The target was UPF0102 protein ED559_09600 from Phycisphaerales, or possibly one domain of it: MLRFLAKDSSVGARGERTAARWLKKQGYRVMGRNVRVGVGEADIVCLAPDKKTIVIVEVKARIALKQDGPRPERNVGCRKQQKLRSVARSVARKLDLEDRPLRIDVVGIEFIENQRKPVVRHHPSAVSG

The starting binder was an antibody Fv with these heavy and light variable domains: VH: EVQLVESGGGLVQPGGSLRLSCAASGFTISSYGMHWVRQAPGKGLEWVAYIADEFDITSYADSVKGRFTISADTSKNTAYLQMNSLRAEDTAVYYCARFDSPDIFGTNRGYWGQGTLVTVSS VL: DIQMTQSPSSLSASVGDRVTITCRASQSISDYLAWYQQKPGKAPKLLIYSASSLQSGVPSRFSGSRSGTDFTLTISSLQPEDFATYYCQQYERLRFTFGQGTKVEIK

Folding the sequences together gives this model.
Amino acid sequence: MLRFLAKDSSVGARGERTAARWLKKQGYRVMGRNVRVGVGEADIVCLAPDKKTIVIVEVKARIALKQDGPRPERNVGCRKQQKLRSVARSVARKLDLEDRPLRIDVVGIEFIENQRKPVVRHHPSAVSG
Amino acid sequence: EVQLVESGGGLVQPGGSLRLSCAASGFTISSYGMHWVRQAPGKGLEWVAYIADEFDITSYADSVKGRFTISADTSKNTAYLQMNSLRAEDTAVYYCARFDSPDIFGTNRGYWGQGTLVTVSS
Amino acid sequence: DIQMTQSPSSLSASVGDRVTITCRASQSISDYLAWYQQKPGKAPKLLIYSASSLQSGVPSRFSGSRSGTDFTLTISSLQPEDFATYYCQQYERLRFTFGQGTKVEIK
């Protein structure tokens, strides 16, 4: 039985907040969350610690009894990857930053029952090309 | 209450320089993108420059690139436009504006200053 | 840069008239289109954002619509305070561009 979250948040929304806080602790600068462009949406847009690379982050979150179940981030399919590439290019154009390095990462978040801290897995450059 | 106050305009000869200031109150400029927009006498609005200083992002209109530099001083909560190599076509009222919510991708809900006049005349 | 072609450049109208102003974007900007009103000696005032969303405090006689890359500002019944110059602006990119403006004059 999965643990019920507070009514004013979803697992996805809580995951995105958690990922944003975690990324800030890792030296990333969060530029925006739930960023909409004409071709779709990015969960998080941030500046990497090198202060040059623009990073688009896809967040996958779930609630689990323990962390040995299926990882939420393992199934980023080919169609979603193509969508993320299109979104990333559109974000770069929107910011007039097409000359900057661009990277697409995936962050998996597991909220483990009876654990105060979630399990965070960061996959840099998970979507190439 | 959000307020933006421009200053530093005036009369200058072609080839000269001016520095415009945009003093902000009611918000912290590091949390927003800041813009300069100008309007030549009797003409339309022209975007000039953008800064999101926290992220080291700047952008310029082609007409001013290489001559103008936008910057911000968060300790003074003030944005600046350094204008060099001024030309007659730079004559305009210069507005500063904040368009974004607390991140740089927010809605276009602009706050504008009153404008400061720059006249470039020989 | 994305070019915004606004028409007409000016129009004359009477109080109570329905007024329509159009902008065309040179490429897709989705709904990232704003409309501004400007009176002489004043900074522009936001009327419409996201192509059709009315800014707080703006009268309901103002409306915006989109069809592809064509955008329309409509004033359903022109009032004396509506004689001004109107601009469209794209913000699909942070390198903003404005239409040339439409001056609405009293007939």

The site combined target strand residues (R29 to G32, V35, V45, L47), helical residues (V91, R93 to L95) and loop residues (K51, D96, L97, R100). Its hydrophobic side chains lay among mostly basic ones. Heavy CDR-H2 ran along target R29 to M31 and reached D96, L97 and R100. Heavy I104 and F105 in CDR-H3 covered target M31 and L95, while light CDR-L3 met target R93 to D96.

Numbering is sequential along each chain and follows no antibody scheme. All structures and binding outcomes here were computed, and none was tested by experiment. Each variant was built on and compared with the baseline, the best design up to that point.

Light Y32R + L94F was predicted to impair binding severely. Light Y32 had hydrogen-bonded to the backbone of target R36, and light L94 had lain against target L95 while pairing backbones with K94. The variant could not be placed reliably, so its contacts were unknown. An added positive charge may have suited this basic site poorly, but the two mutations could not be separated.

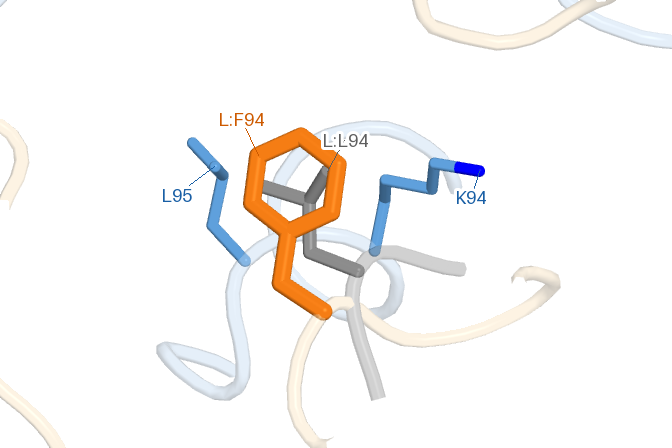
Light L94F beside target K94 and L95, with the old side chain gray, the new one orange and target residues blue. The close-ups each come from a single predicted structure, whose polar contacts are dashed; the description keeps to bonds found in a majority of the models.

Heavy D56S + D103N was expected to enhance affinity. Heavy position 56 kept its hydrogen bond to target R100, which used the binder's backbone and so needed no aspartate. Heavy N103 only grazed target M31 and G32, where D103 had rested against G32. Heavy F105 lost contact with target V91, and light R95 lost its salt bridge to target D96. These contacts did not explain the gain, though shedding two carboxylates may have lowered the cost of displacing water. This variant became the baseline.

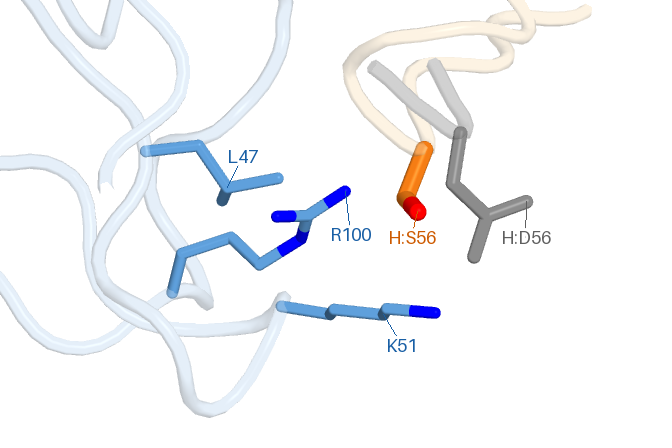
Heavy D56S near target L47, K51 and R100.

With heavy N103Q + F105N, predicted affinity was much lower, and no trustworthy pose emerged. Heavy N103 had made little contact, whereas the F105 ring had lain against target V35, K94 and L95. A small polar amide is a poor substitute on such a surface, making F105N the likelier cause.

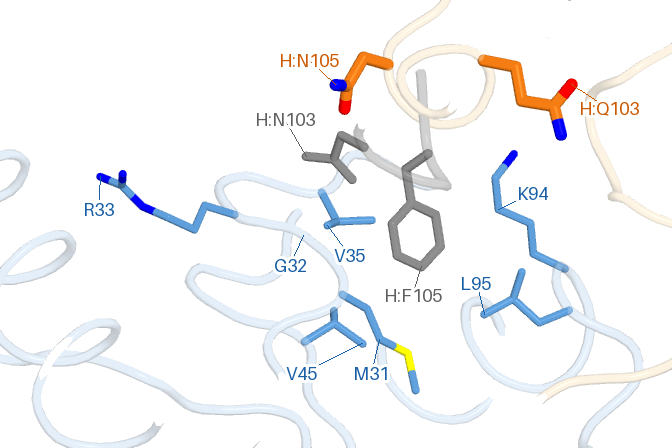
Heavy N103Q + F105N laid onto the baseline pose, near target M31, G32, V35, V45, K94 and L95.

Heavy F55Y + light R95K left predicted affinity about the same. The tyrosine preserved the ring's packing along target R29, V30 and M31 and added a hydrogen bond to the V30 backbone. Light K95, like the arginine before it, scarcely reached target D96. The extra bond brought no evident benefit in this pairing, and the baseline stood.

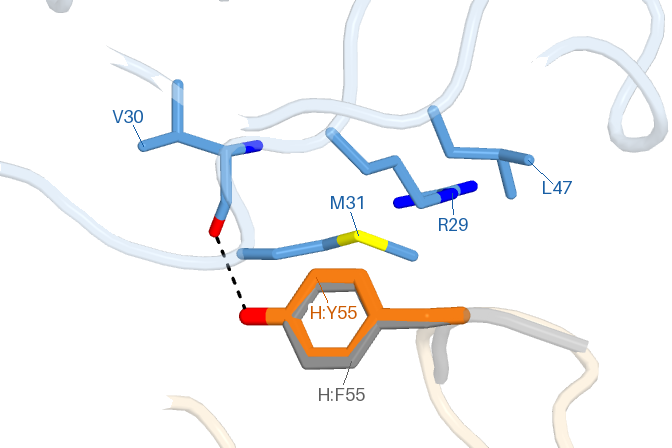
Heavy F55Y beside target R29, V30, M31 and L47.

Heavy F105W + light L94S was expected to reduce affinity sharply. Both original side chains had contacted target L95, and the variant's binding position was too uncertain to interpret. Tryptophan may have been too bulky for the phenylalanine's space, serine may have left hydrophobic surface uncovered, or both.

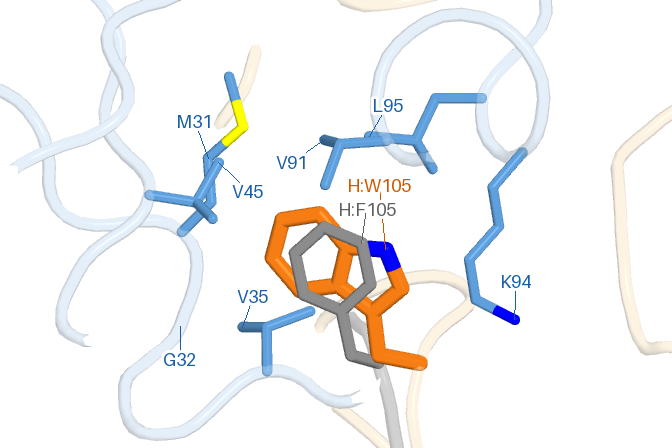
Heavy F105W laid onto the baseline pose, among target M31, G32, V35, V45, V91, K94 and L95.

For heavy F55Y + S59N, predicted affinity fell steeply. Heavy Y55 again packed along target R29 to M31 and bonded to the V30 backbone. Heavy N59 still hydrogen-bonded to target D96 but lacked the serine's close packing against it. Elsewhere, heavy Y50 gained a hydrogen bond to the target L95 backbone, heavy N103 contacted target G32, and heavy F105 regained target V91. Since F55Y had been tolerated in another pairing, suspicion fell on S59N, although the contacts hardly accounted for so large a loss.

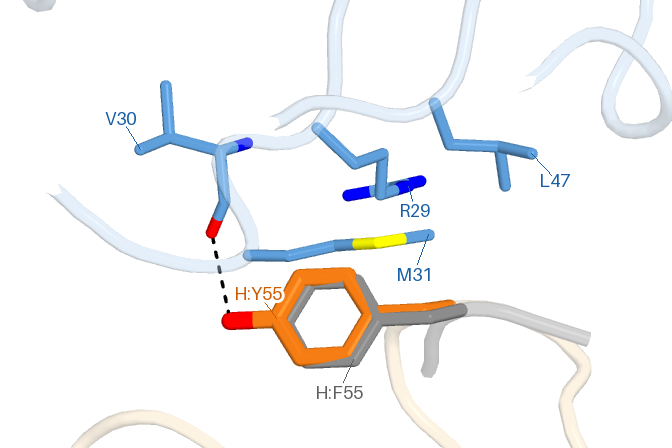
Heavy F55Y with target R29, V30, M31 and L47.

Light Y91I + E92A was predicted to impair binding greatly and gave no dependable pose. Light Y91 had no persistent target contact, and light E92 had bonded to target K94 through its backbone, which alanine could also do in principle. The mutations may have disturbed the shape of CDR-L3 or removed a useful negative charge near the lysine.

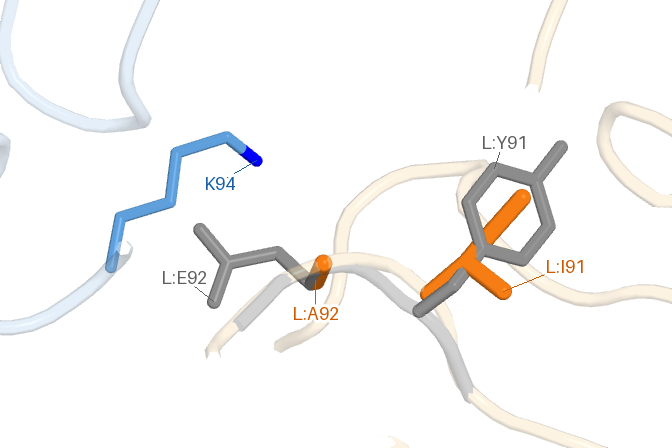
Light Y91I + E92A laid onto the baseline pose, near target K94.

Predicted affinity was far lower for heavy F55S + light L94E, whose placement was also unresolved. Serine removed the ring that had covered target R29 to M31. Glutamate put a charge where leucine had met target L95, close to acidic D96. Either loss of hydrophobic packing could have been responsible.

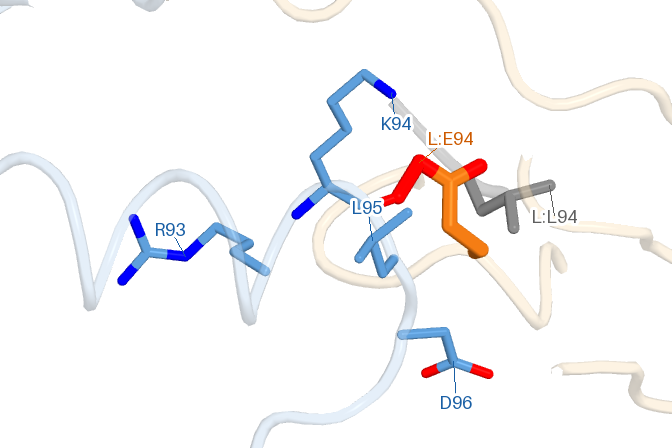
Light L94E near target R93, K94, L95 and D96.

Heavy F55N + light L94F was expected to reduce affinity substantially. The binder shifted, and heavy N55 made no lasting target contact. Heavy E54 lost its backbone bond to target R29, and heavy I104 left target L95. Light F94, however, kept both the backbone bond to target K94 and the packing on L95. This pattern suggested that the heavy 55 ring helped hold CDR-H2 in place, though the bulkier light F94 could also have moved the binder.

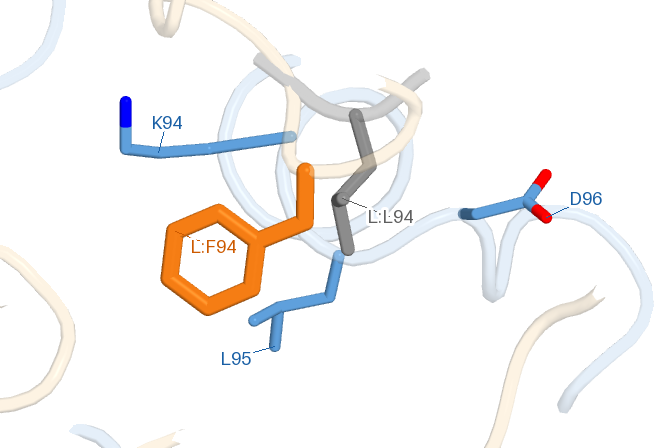
Light L94F beside target K94, L95 and D96.

Heavy E54Y + light Y32E was predicted to improve binding. Heavy Y54 retained the backbone bond to target R29 and added packing against it, as an aromatic ring can along an arginine. Light E32 formed a salt bridge with target K94, which the tyrosine had only brushed in the baseline. The salt bridge from light R95 to target D96 also returned. Both mutations plausibly contributed, and both were carried into the new baseline.

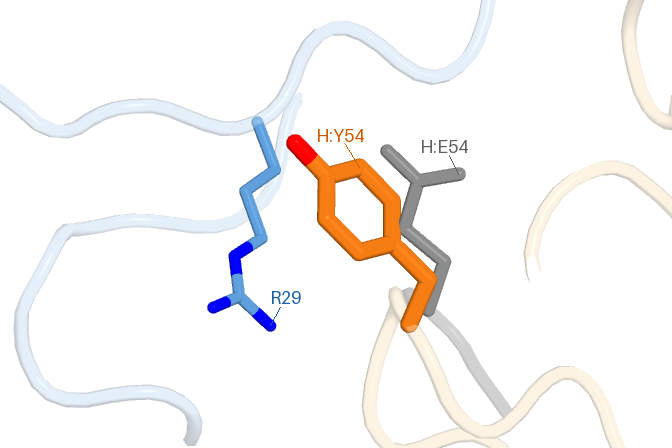
Heavy E54Y beside target R29.

Predicted affinity was higher with heavy T107G + light L94V. Light V94 kept the leucine's backbone bond to target K94 and its packing on L95, while neither residue at heavy 107 steadily contacted the target. The contacts thus offered no explanation. Glycine may have eased the conformation of CDR-H3, or the compact valine may have fitted better. The pair joined the baseline.

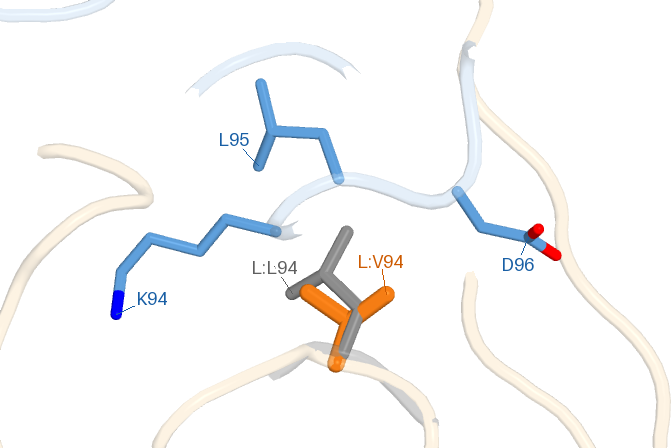
Light L94V with target K94, L95 and D96.

Heavy S30D + G110A was expected to reduce affinity. Neither position had a stable target contact before or after, yet heavy F105 lost its packing against target M31, V45 and V91, all present in the current baseline. The effect was presumably indirect, perhaps because alanine at the base of CDR-H3 changed how the loop presented its ring.

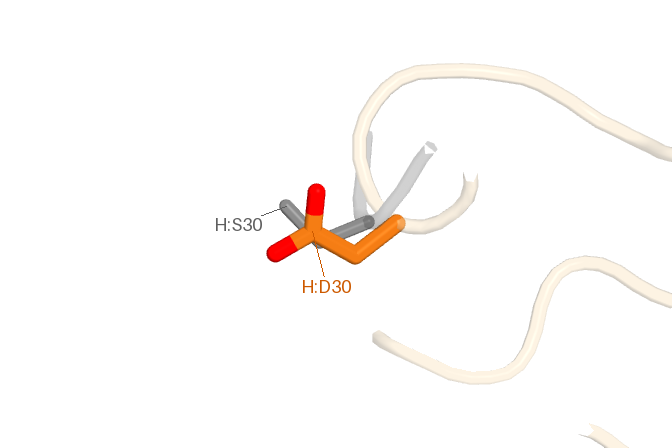
Heavy S30D, with no target residue close enough to be drawn.

Heavy S101T + G106S made little difference to predicted affinity. Both CDR-H3 positions stayed out of regular contact with the target. Heavy I104 lost its packing on target M31, apparently at little cost, and the baseline was retained.

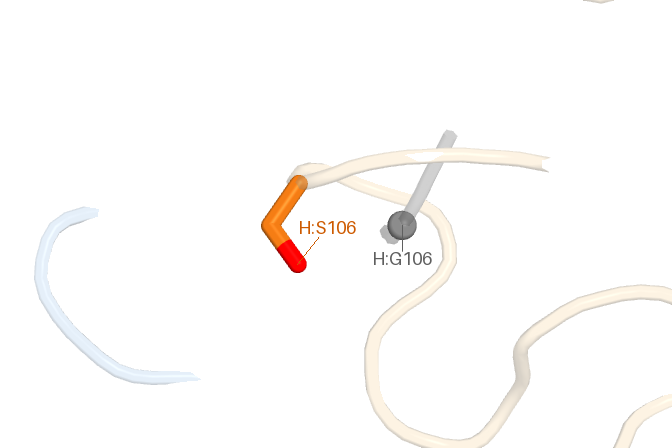
Heavy G106S, with no target residue near enough to show.

Predicted affinity was likewise essentially unchanged by heavy S31D + light F96L. Neither the old nor the new side chains engaged the target consistently, so the added negative charge had no steady partner there. Neither mutation was kept.

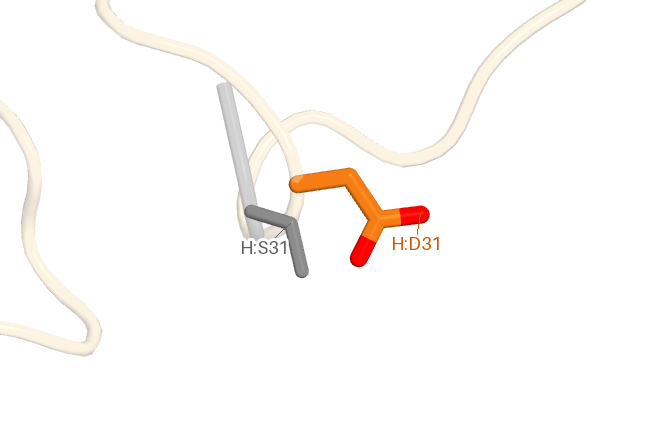
Heavy S31D, with no target residue within drawing range.

Heavy S30D + D100L was expected to leave affinity much as it was, and the baseline remained. Again, neither position held a target contact before or after. The tolerance of S30D here pointed toward G110A as the cause of the earlier loss, although neither had been tested alone.

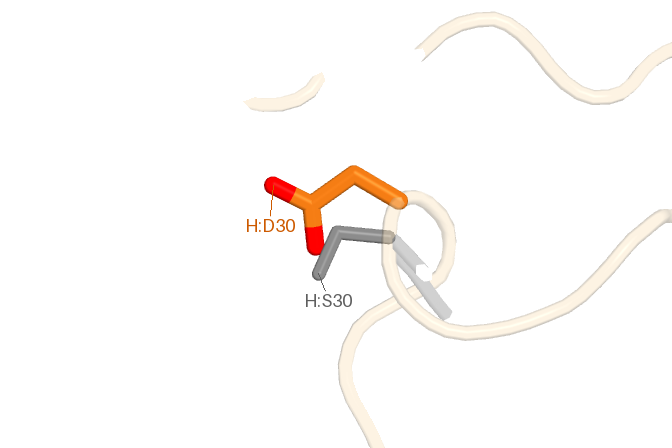
Heavy S30D, with no nearby target residue to display.

Heavy S56N + F105E was predicted to impair binding. Heavy N56 kept the backbone bond to target R100 and added a bond to the target K51 backbone. Heavy F105 had contacted target M31, G32, V35, V45, V91, K94 and L95, but the glutamate merely grazed target F4 in a shifted pose. Heavy I104 also lost target M31 and L95. The hydrophobic patch probably could not accommodate a charge, and the new hydrogen bond did not compensate.

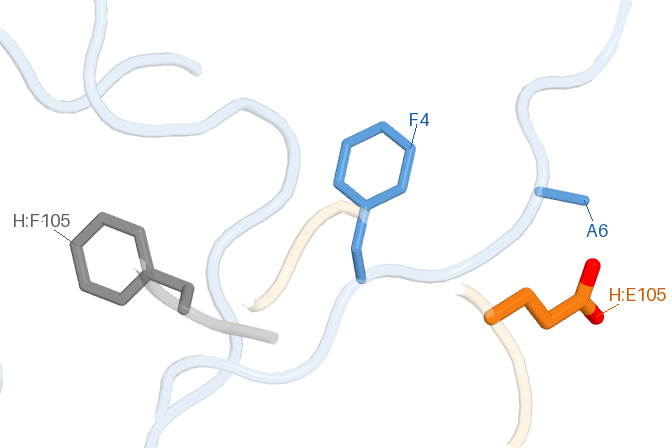
Heavy F105E near target F4 and A6, with the old binder laid onto the new pose.

With heavy Y54Q + light R93W, predicted affinity was much lower. Heavy Q54 kept the backbone bond to target R29 but lost the ring's packing. Light W93 still contacted target K94 but no longer lay against target R93. The original arginine had placed two positive charges close together, yet relieving that apparent repulsion did not offset the pair's cost. Lost packing at either position may have mattered more.

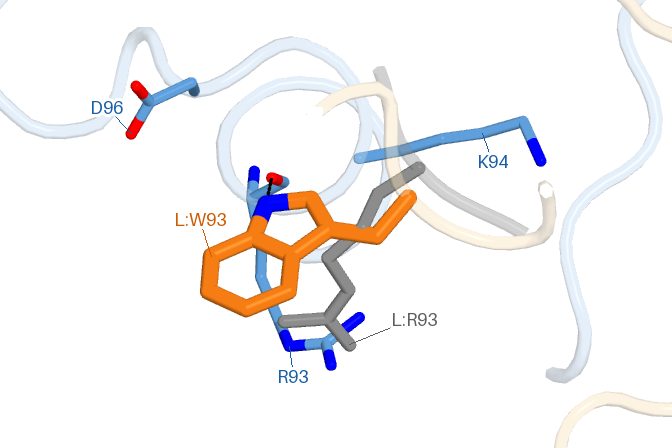
Light R93W near target R93, K94 and D96.

The best design overall carried heavy E54Y + D56S + D103N + T107G and light Y32E + L94V. Its interface was modelled with confidence, and its predicted affinity was far higher than that of the starting binder.

Its sequences were: VH: EVQLVESGGGLVQPGGSLRLSCAASGFTISSYGMHWVRQAPGKGLEWVAYIADYFSITSYADSVKGRFTISADTSKNTAYLQMNSLRAEDTAVYYCARFDSPNIFGGNRGYWGQGTLVTVSS VL: DIQMTQSPSSLSASVGDRVTITCRASQSISDELAWYQQKPGKAPKLLIYSASSLQSGVPSRFSGSRSGTDFTLTISSLQPEDFATYYCQQYERVRFTFGQGTKVEIK

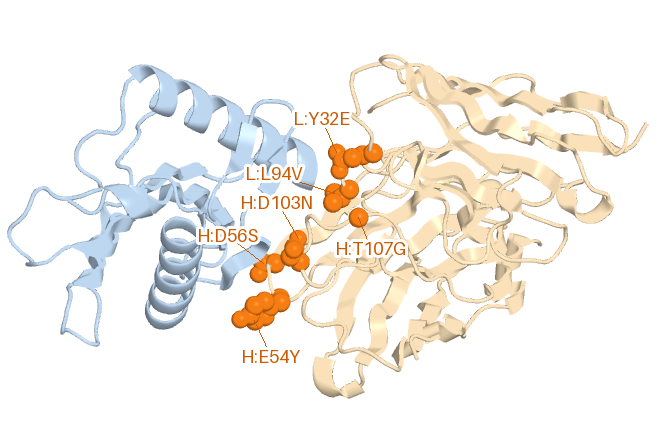
The final complex, with the target pale blue, the binder pale orange and side chains that differ from the start as orange spheres.

The predictions favored a hydrophobic center, with phenylalanine at heavy 105 on the patch formed by target M31, V35, V45, V91 and L95, flanked by heavy I104 and I57. They favored aromatic rings at heavy 54 and 55 along target R29 to M31, and a compact hydrophobic residue such as valine at light 94 against target L95. Around that center, the preferred design placed light E32 opposite target K94, light R95 and the small heavy S59 against target D96, and neutral polar residues at heavy 56 and 103. Backbone hydrogen bonds to target R29, K94 and R100 completed the interface.

The predictions argued against polar, charged or larger residues at heavy 105, loss of the heavy 55 ring, and polar or bulky residues at light 94. They also advised caution with heavy S59 and G110 and light 91 to 93. Because mutations always came in pairs, these preferences remained inferences, but preserving close packing was generally a better guide to predicted affinity than adding hydrogen bonds.